Recognition of ribosomal protein uL23 by a helical minibinder

The starting design is an 89-residue minibinder that rests its first and third helices against uL23, a protein of the large ribosomal subunit of Ruegeria pomeroyi.

Target: MSAKAQHYDVIRKPIITEKSTMASENGAVVFEVSIDSNKPQIKEAVESLFGVKVKAVNTTITKGKVKRFRGQLGKRKDVKKAYVTLEEGNTIDVSTGL

Starting design: DDELVRIITEAIEDFERKRASRRILRRAREIRRKLREARYDPEKRMEYRREMYIAMGAGIQALARRRMRRRARAARGEPPTEDDADDHQ

Predicted complex (target, then binder):
């Protein structure tokens, strides 16, 4: 298993919401991360995948909606979000895609 | 079945709903095409996953800049304008 594959087990996807838009105003990028991940793992994953320096990581857990369908609990699990603040001059936008 | 395609498709739908620029939408759709073409190439899929995250971030940042301009205008008591940021025909 490559090191990049392990980091993608931690960094699940970027979050596109009104809150993530507001966080971007403060220089933060918001990711859904593995529920089992911790701040050092998240920092390392973001730095390795995107070639940026991370200033801080703050995590929250959002309770998922529980929806029953024929005795199954809903597919919506608790979601761990990471607000990743980048060091000054670092971004994850197109400037790193060169 | 294809989780990466599902993720980018949801992002495209969200960007469409929020009227993101044609440039943002075209790039996101291009990445979706690349992911579909690389269905059986794990290394290219990983590369395109990185590109997907970057494109989604760029879209979020563009929408954030538009929102900040709208807030600044409202704080000055000025009327809102139509989507005038990164909009490029």
């Amino acid at each position: 298993m490559s090191a990049k594959a392990q980091h993608y087990d931690v960094i699940r996807k970027p979050i596109i919401t009104e809150k993530s838009t507001m966080a971007s105003e403060n220089g933060a990028v918001v990711f859904e991360v593995s529920i089992d991940s911790n701040k050092p793992q998240i920092k390392e994953a973001v730095e390795s995948l995107f070639g940026v320096k991370v200033k801080a990581v703050n995590t929250t857990i959002t309770k998922g909606k529980v929806k029953r369908f024929r005795g199954q609990l809903g597919k919506r699990k608790d979601v761990k979000k990471a607000y990743v603040t980048l060091e000054e001059g670092n971004t994850i936008d197109v400037s790193t895609g060169l | 079945d294809d989780e990466l395609v599902r993720i980018i498709t949801e992002a495209i739908e969200d960007f469409e709903r929020k009227r993101a620029s044609r440039r943002i939408l075209r790039r996101a759709r291009e990445i979706r095409r690349k992911l579909r073409e690389a269905r059986y190439d794990p290394e290219k899929r990983m590369e395109y996953r990185r590109e997907m995250y970057i494109a989604m971030g760029a879209g979020i940042q563009a929408l954030a800049r538009r929102r900040m301009r709208r807030r600044a205008r409202a704080a000055r008591g000025e009327p809102p304008t139509e989507d005038d940021a990164d909009d490029h025909q």

Helix 3 supplies most of the interface. Binder Met46, Arg49, Arg50 and Tyr53 gather around target Tyr8, while Ile54 lies against target Phe50 and the loop from Ile92 to Val94. Farther along, Met56 and Ile60 cover target Ile16, and Arg67 and Arg71 pair with target Glu25. From helix 1, Ile7 meets target Lys13 and Phe15 meets Ile16. All structures here are computed, and every verdict on binding comes from a predicted score for the interface, not from measurement.

1. The first mutant, p.Glu10Leu, replaces a helix 1 glutamate that only grazes target Lys13. It ranks worse than the starting design, which remains the current lead. No reliable pose emerges, so the contacts cannot explain the result.

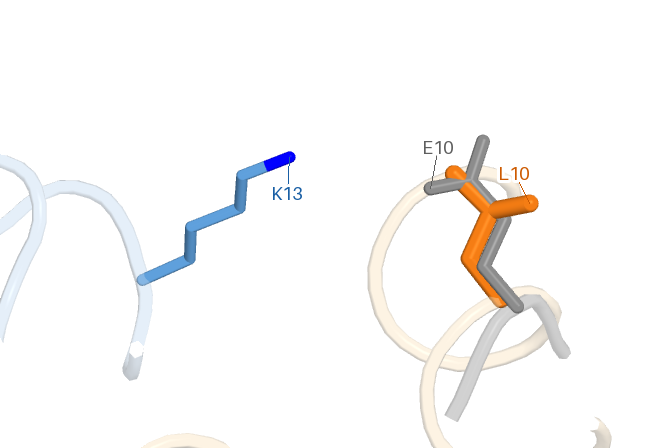
Close-up of p.Glu10Leu, with the old side chain in gray, the new one in orange and target Lys13 in blue. In every panel, a dashed line is a polar contact in that particular model; a bond that most other predictions lack is treated as absent in the text.

2. In p.Arg71Met, helix 3 exchanges an arginine that forms a salt bridge with target Glu25. The change is predicted to be tolerated but is not kept. Met71 finds no lasting partner, which suggests that this bridge at the edge of the interface contributes little.

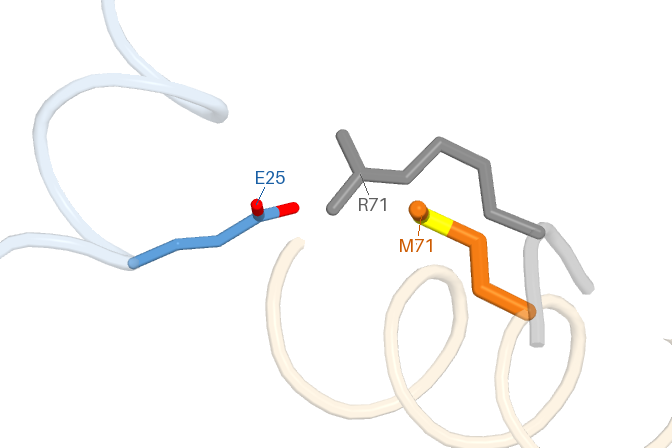
The mutation p.Arg71Met beside target Glu25.

3. The mutation p.Phe15Leu alters a helix 1 residue whose ring lies against target Ile16. This mutant is superior by the score and becomes the current lead. Leu15 still touches Ile16, binder Asp14 and Lys18 now join it, and Glu10 pairs with target Lys13. The smaller side chain may let the helix settle closer.

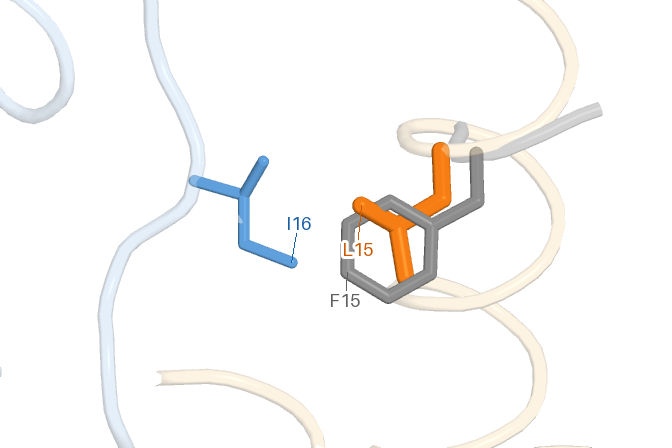
The mutation p.Phe15Leu beside target Ile16.

4. Next door, p.Asp14Phe replaces the aspartate now touching target Ile16. It is predicted to strengthen binding greatly and joins Leu15 in the current lead. Phe14 spreads over target Ile16, Thr17 and Glu18. Binder Ala11 takes over from Leu15 and Lys18 at Ile16, Ile60 reaches target Thr21, and the Glu10 bridge lapses. The ring probably buries more surface, and removing a negative charge near Glu18 may also help.

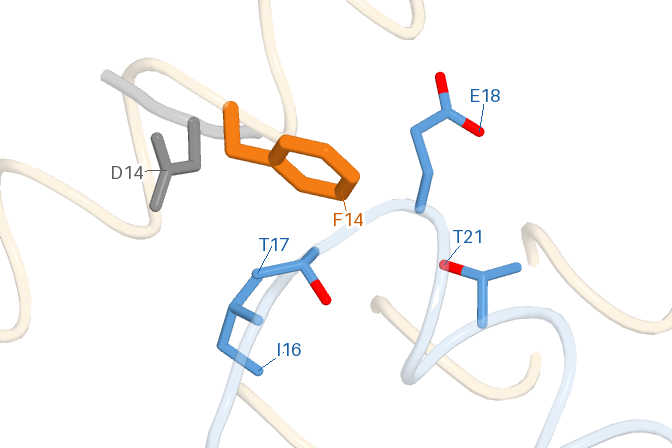
The mutation p.Asp14Phe with target Ile16, Thr17, Glu18 and Thr21.

5. With p.Ile7Phe, a ring replaces the helix 1 isoleucine resting on target Lys13. The mutant is inferior by the score to the current lead. Phe7 reaches target Pro14 and Ile16 as well as Lys13, but binder Ile60 leaves Thr21. The added bulk may disturb the seating of helix 3, so a wider reach need not mean a better fit.

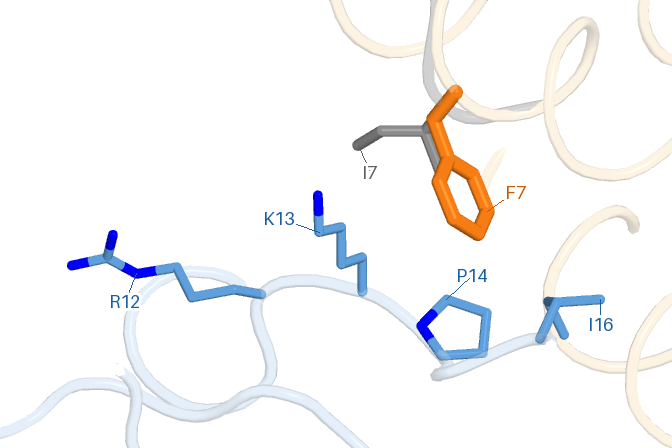
The mutation p.Ile7Phe with target Arg12, Lys13, Pro14 and Ile16.

6. One turn along, p.Ala11Phe enlarges the alanine that contacts target Ile16. It ranks far worse. Phe11 gains no new partner, while binder Phe14 loses target Glu18, Tyr53 loses Ile11 and Ile60 loses Thr21. A space suited to a methyl group probably cannot take a ring without displacing its neighbours.

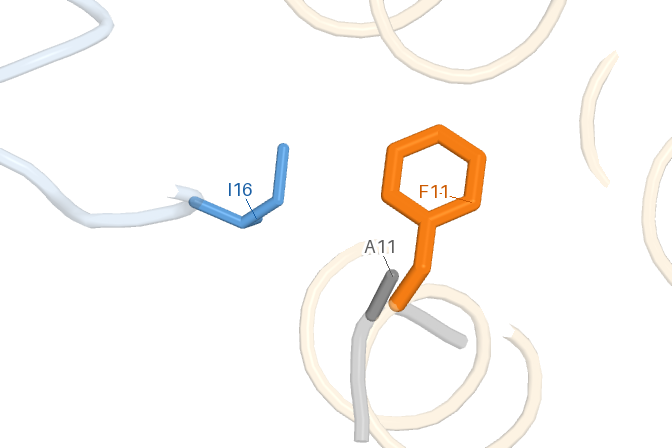
The mutation p.Ala11Phe beside target Ile16.

7. The mutation p.Arg49Lys concerns a helix 3 arginine that leans on target Tyr8 and hydrogen-bonds to the backbone of Arg12. It is predicted to weaken binding. Lys49 keeps the charge and the Tyr8 contact but lacks the hydrogen bond, which seems to need the reach and geometry of a guanidinium group.

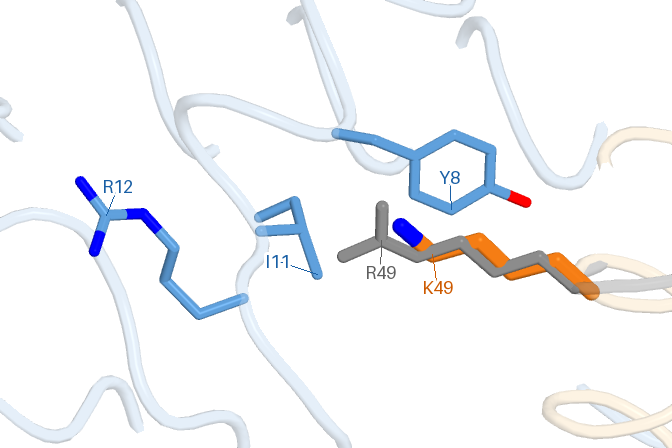
The mutation p.Arg49Lys with target Tyr8, Ile11 and Arg12.

8. In p.Arg49Val, the same link to target Tyr8 and Arg12 becomes a short, branched side chain. The change is predicted to be severely damaging. Val49 touches Tyr8 without bonding to Arg12, and binder Ile54 parts from target Phe50. Valine's low helix propensity may compound the loss.

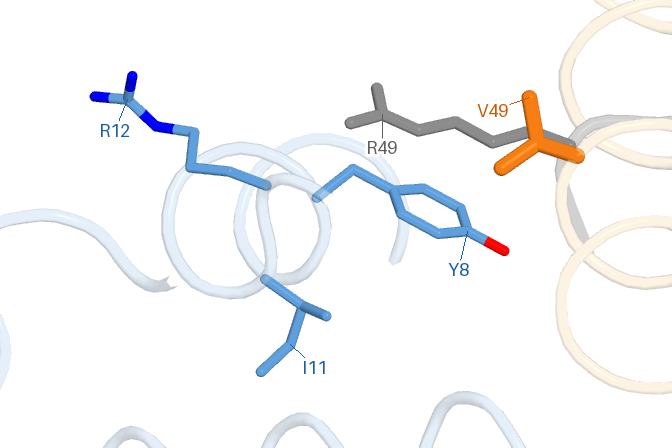
The mutation p.Arg49Val with target Tyr8, Ile11 and Arg12.

9. The mutation p.Tyr53Lys replaces a helix 3 tyrosine set among target Tyr8, Ile11, Lys13, Pro14 and Phe50 and hydrogen-bonded to the Arg12 backbone. The mutant ranks far worse. It cannot be placed on the target with confidence, so any reason is tentative, but a flexible cation is probably a poor substitute for a ring in these largely nonpolar surroundings.

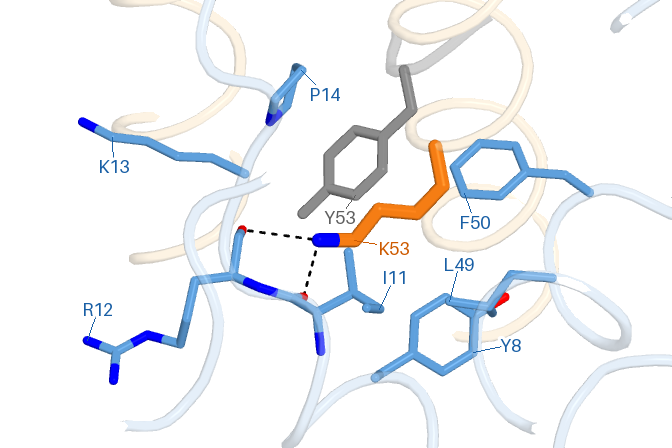
The mutation p.Tyr53Lys among target residues including Tyr8, Arg12, Pro14 and Phe50.

10. With p.Gly57Ile, a side chain appears at a helix 3 position that has no persistent target contact. It is predicted to be advantageous and is carried into the current lead. Ile57 meets target Pro14, Val29, Phe31 and Ile92, apparently filling a vacant hydrophobic pocket. Replacing glycine may also steady the helix.

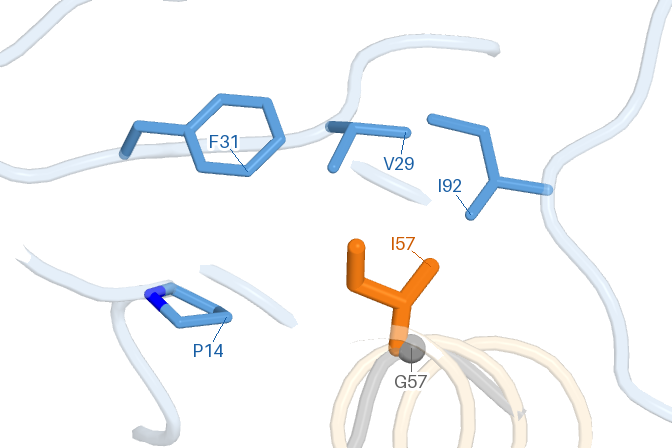
The mutation p.Gly57Ile with target Pro14, Val29, Phe31 and Ile92.

11. The mutation p.Arg67Ala shortens a helix 3 arginine that lies against target Glu25 and pairs with its charge. The ranking hardly moves, and the current lead stands. Ala67 only brushes Glu25. As at position 71, one bridge appears dispensable, perhaps because the other arginine remains.

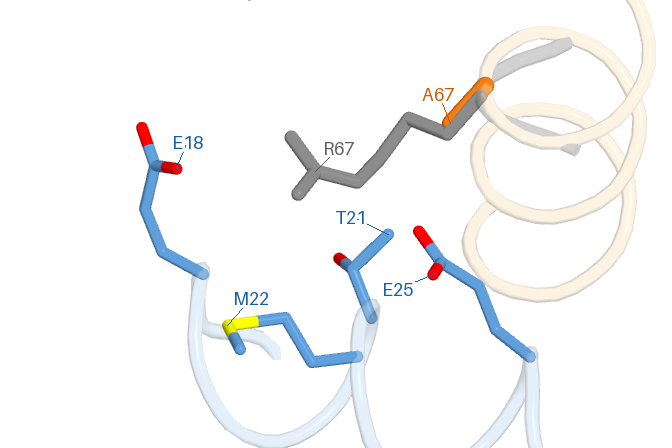
The mutation p.Arg67Ala with target Glu18, Thr21, Met22 and Glu25.

12. In p.Ile60Val, a helix 3 side chain touching target Ile16 and Thr21 is trimmed by one carbon. The mutant is about level by the score and is not adopted. Val60 keeps both contacts, so the extra carbon seems unimportant.

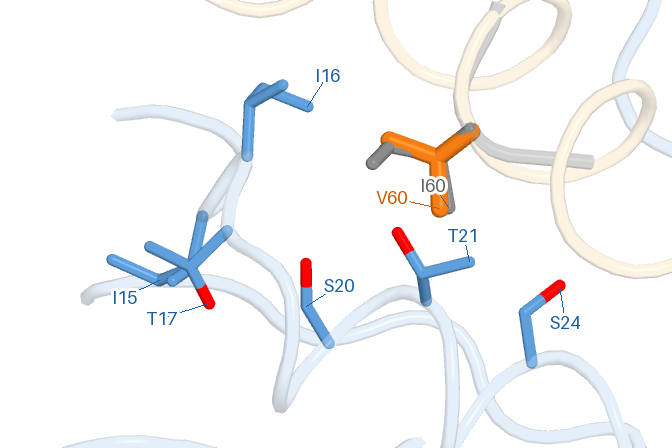
The mutation p.Ile60Val with target residues including Ile16 and Thr21.

13. The mutation p.Arg49Met puts a long, uncharged chain in place of the arginine that engages target Tyr8 and the Arg12 backbone. It ranks worse than the current lead. Met49 retains only Tyr8, and binder Arg50 now sits near the like charge of target Lys4. All three replacements at position 49 lack the backbone hydrogen bond, making its loss the likeliest shared cause.

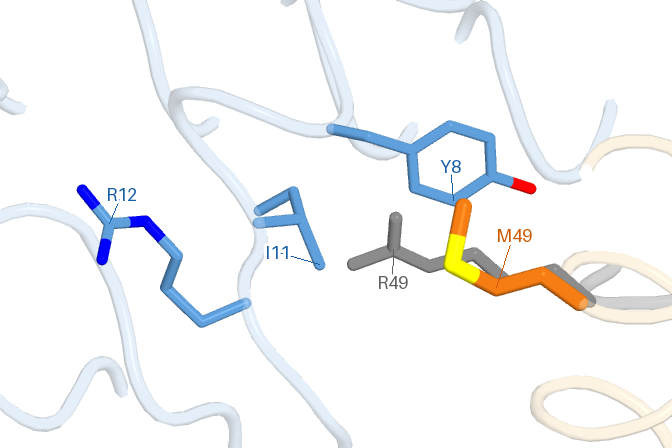
The mutation p.Arg49Met with target Tyr8, Ile11 and Arg12.

14. With p.Ile7Asp, an acid replaces the isoleucine beside target Lys13. The change is predicted to be tolerated, and the current lead is unchanged. Asp7 keeps the contact and adds a salt bridge to Lys13, whose benefit may be offset by the cost of stripping water from the charges.

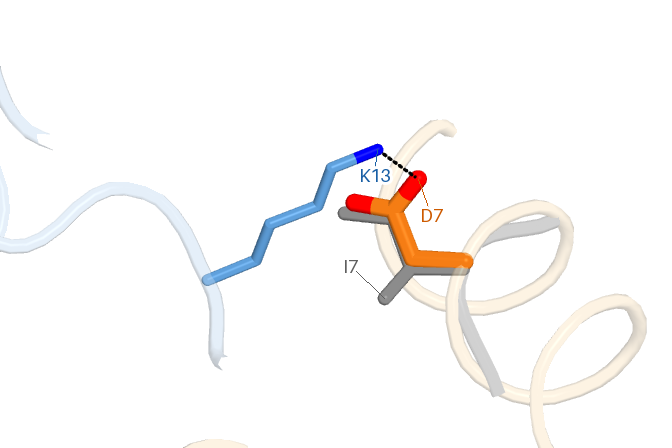
The mutation p.Ile7Asp beside target Lys13.

15. The mutation p.Ala58Ser adds a hydroxyl to a helix 3 alanine touching target Val94. It ranks about the same and is not retained. Ser58 contacts target Asp93 instead, apparently an even trade.

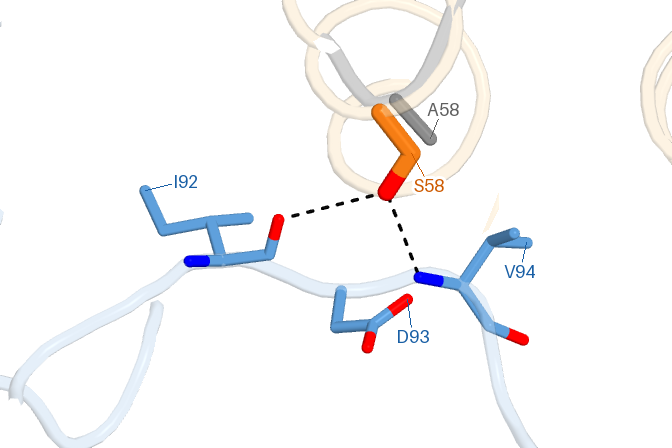
The mutation p.Ala58Ser with target Ile92, Asp93 and Val94.

16. In p.Ala55Gly, helix 3 sheds a methyl group that just skims target Val94. Predicted binding is essentially unchanged, so alanine stays. Gly55 makes no stable contact, and binder Tyr53 regains target Ile11. The methyl probably adds little to the interface.

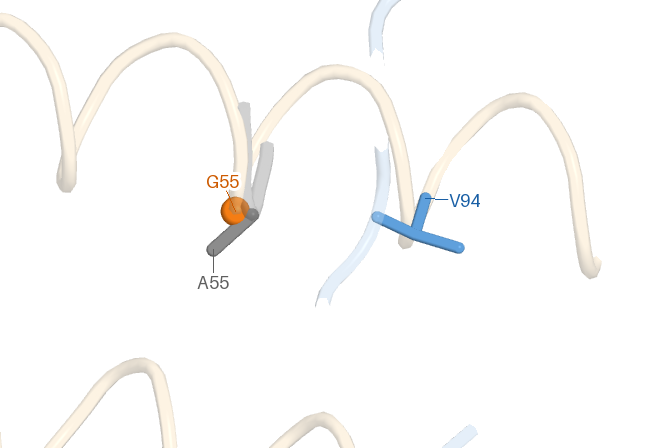
The mutation p.Ala55Gly beside target Val94.

17. The mutation p.Tyr53Arg replaces the tyrosine that, in the current lead, contacts target Tyr8, Arg12, Lys13, Pro14 and Phe50 and bonds to the Arg12 backbone. The mutant is far inferior by the score. Arg53 still touches Tyr8, Pro14 and Phe50 and bonds to the backbones of Ile11 and Arg12, but binder Arg49 and Arg50 lose their hydrogen bonds to target Arg12 and Tyr8, respectively. Together with the lysine result, this suggests that the site prefers a neutral aromatic ring to a cation.

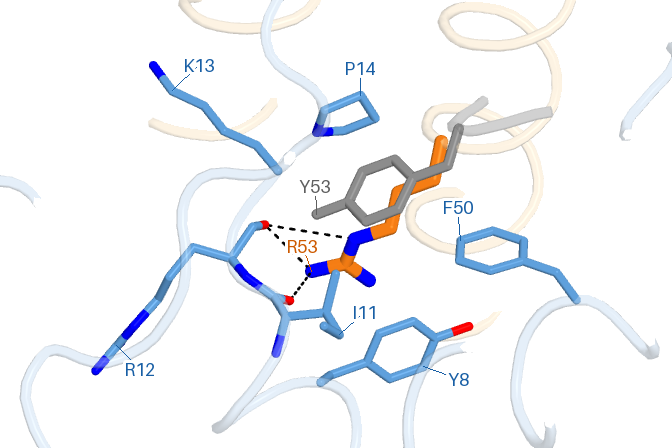
The mutation p.Tyr53Arg with target Tyr8, Ile11, Arg12, Lys13, Pro14 and Phe50.

The best design overall is p.Asp14Phe + p.Phe15Leu + p.Gly57Ile. It ranks far better than the starting design, and its interface is predicted with confidence.

Final design: DDELVRIITEAIEFLERKRASRRILRRAREIRRKLREARYDPEKRMEYRREMYIAMIAGIQALARRRMRRRARAARGEPPTEDDADDHQ

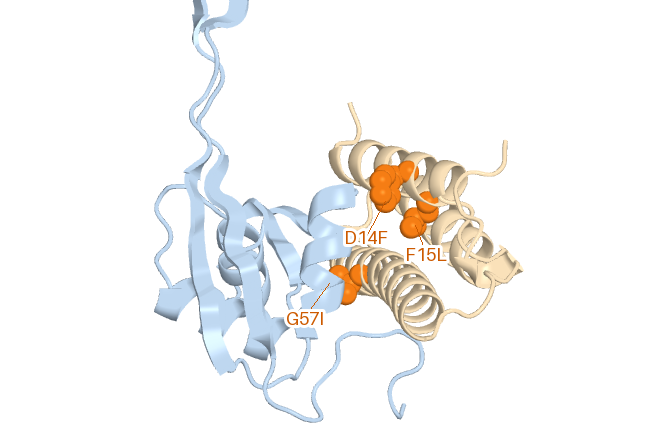
The final complex, with the target in pale blue, the binder in pale orange and the side chains that differ from the start as orange spheres.

The predictions favor a binder that fits nonpolar side chains closely to uL23 and hydrogen-bonds to its backbone at Arg12. On helix 3, that means arginine at 49, tyrosine at 53 and a hydrophobic residue such as isoleucine at 57, facing target Pro14, Val29, Phe31 and Ile92. On helix 1, they favor phenylalanine at 14 across target Ile16 to Glu18, leucine over phenylalanine at 15, and a small residue at 11.

Modest changes at binder positions 55, 58 and 60 are predicted to be tolerated, as are aspartate at 7 and the loss of either single bridge to target Glu25. The predictions argue against bulky rings at 7 and 11, leucine in place of Glu10, a positive charge at 53, and replacements at 49 that give up the backbone hydrogen bond.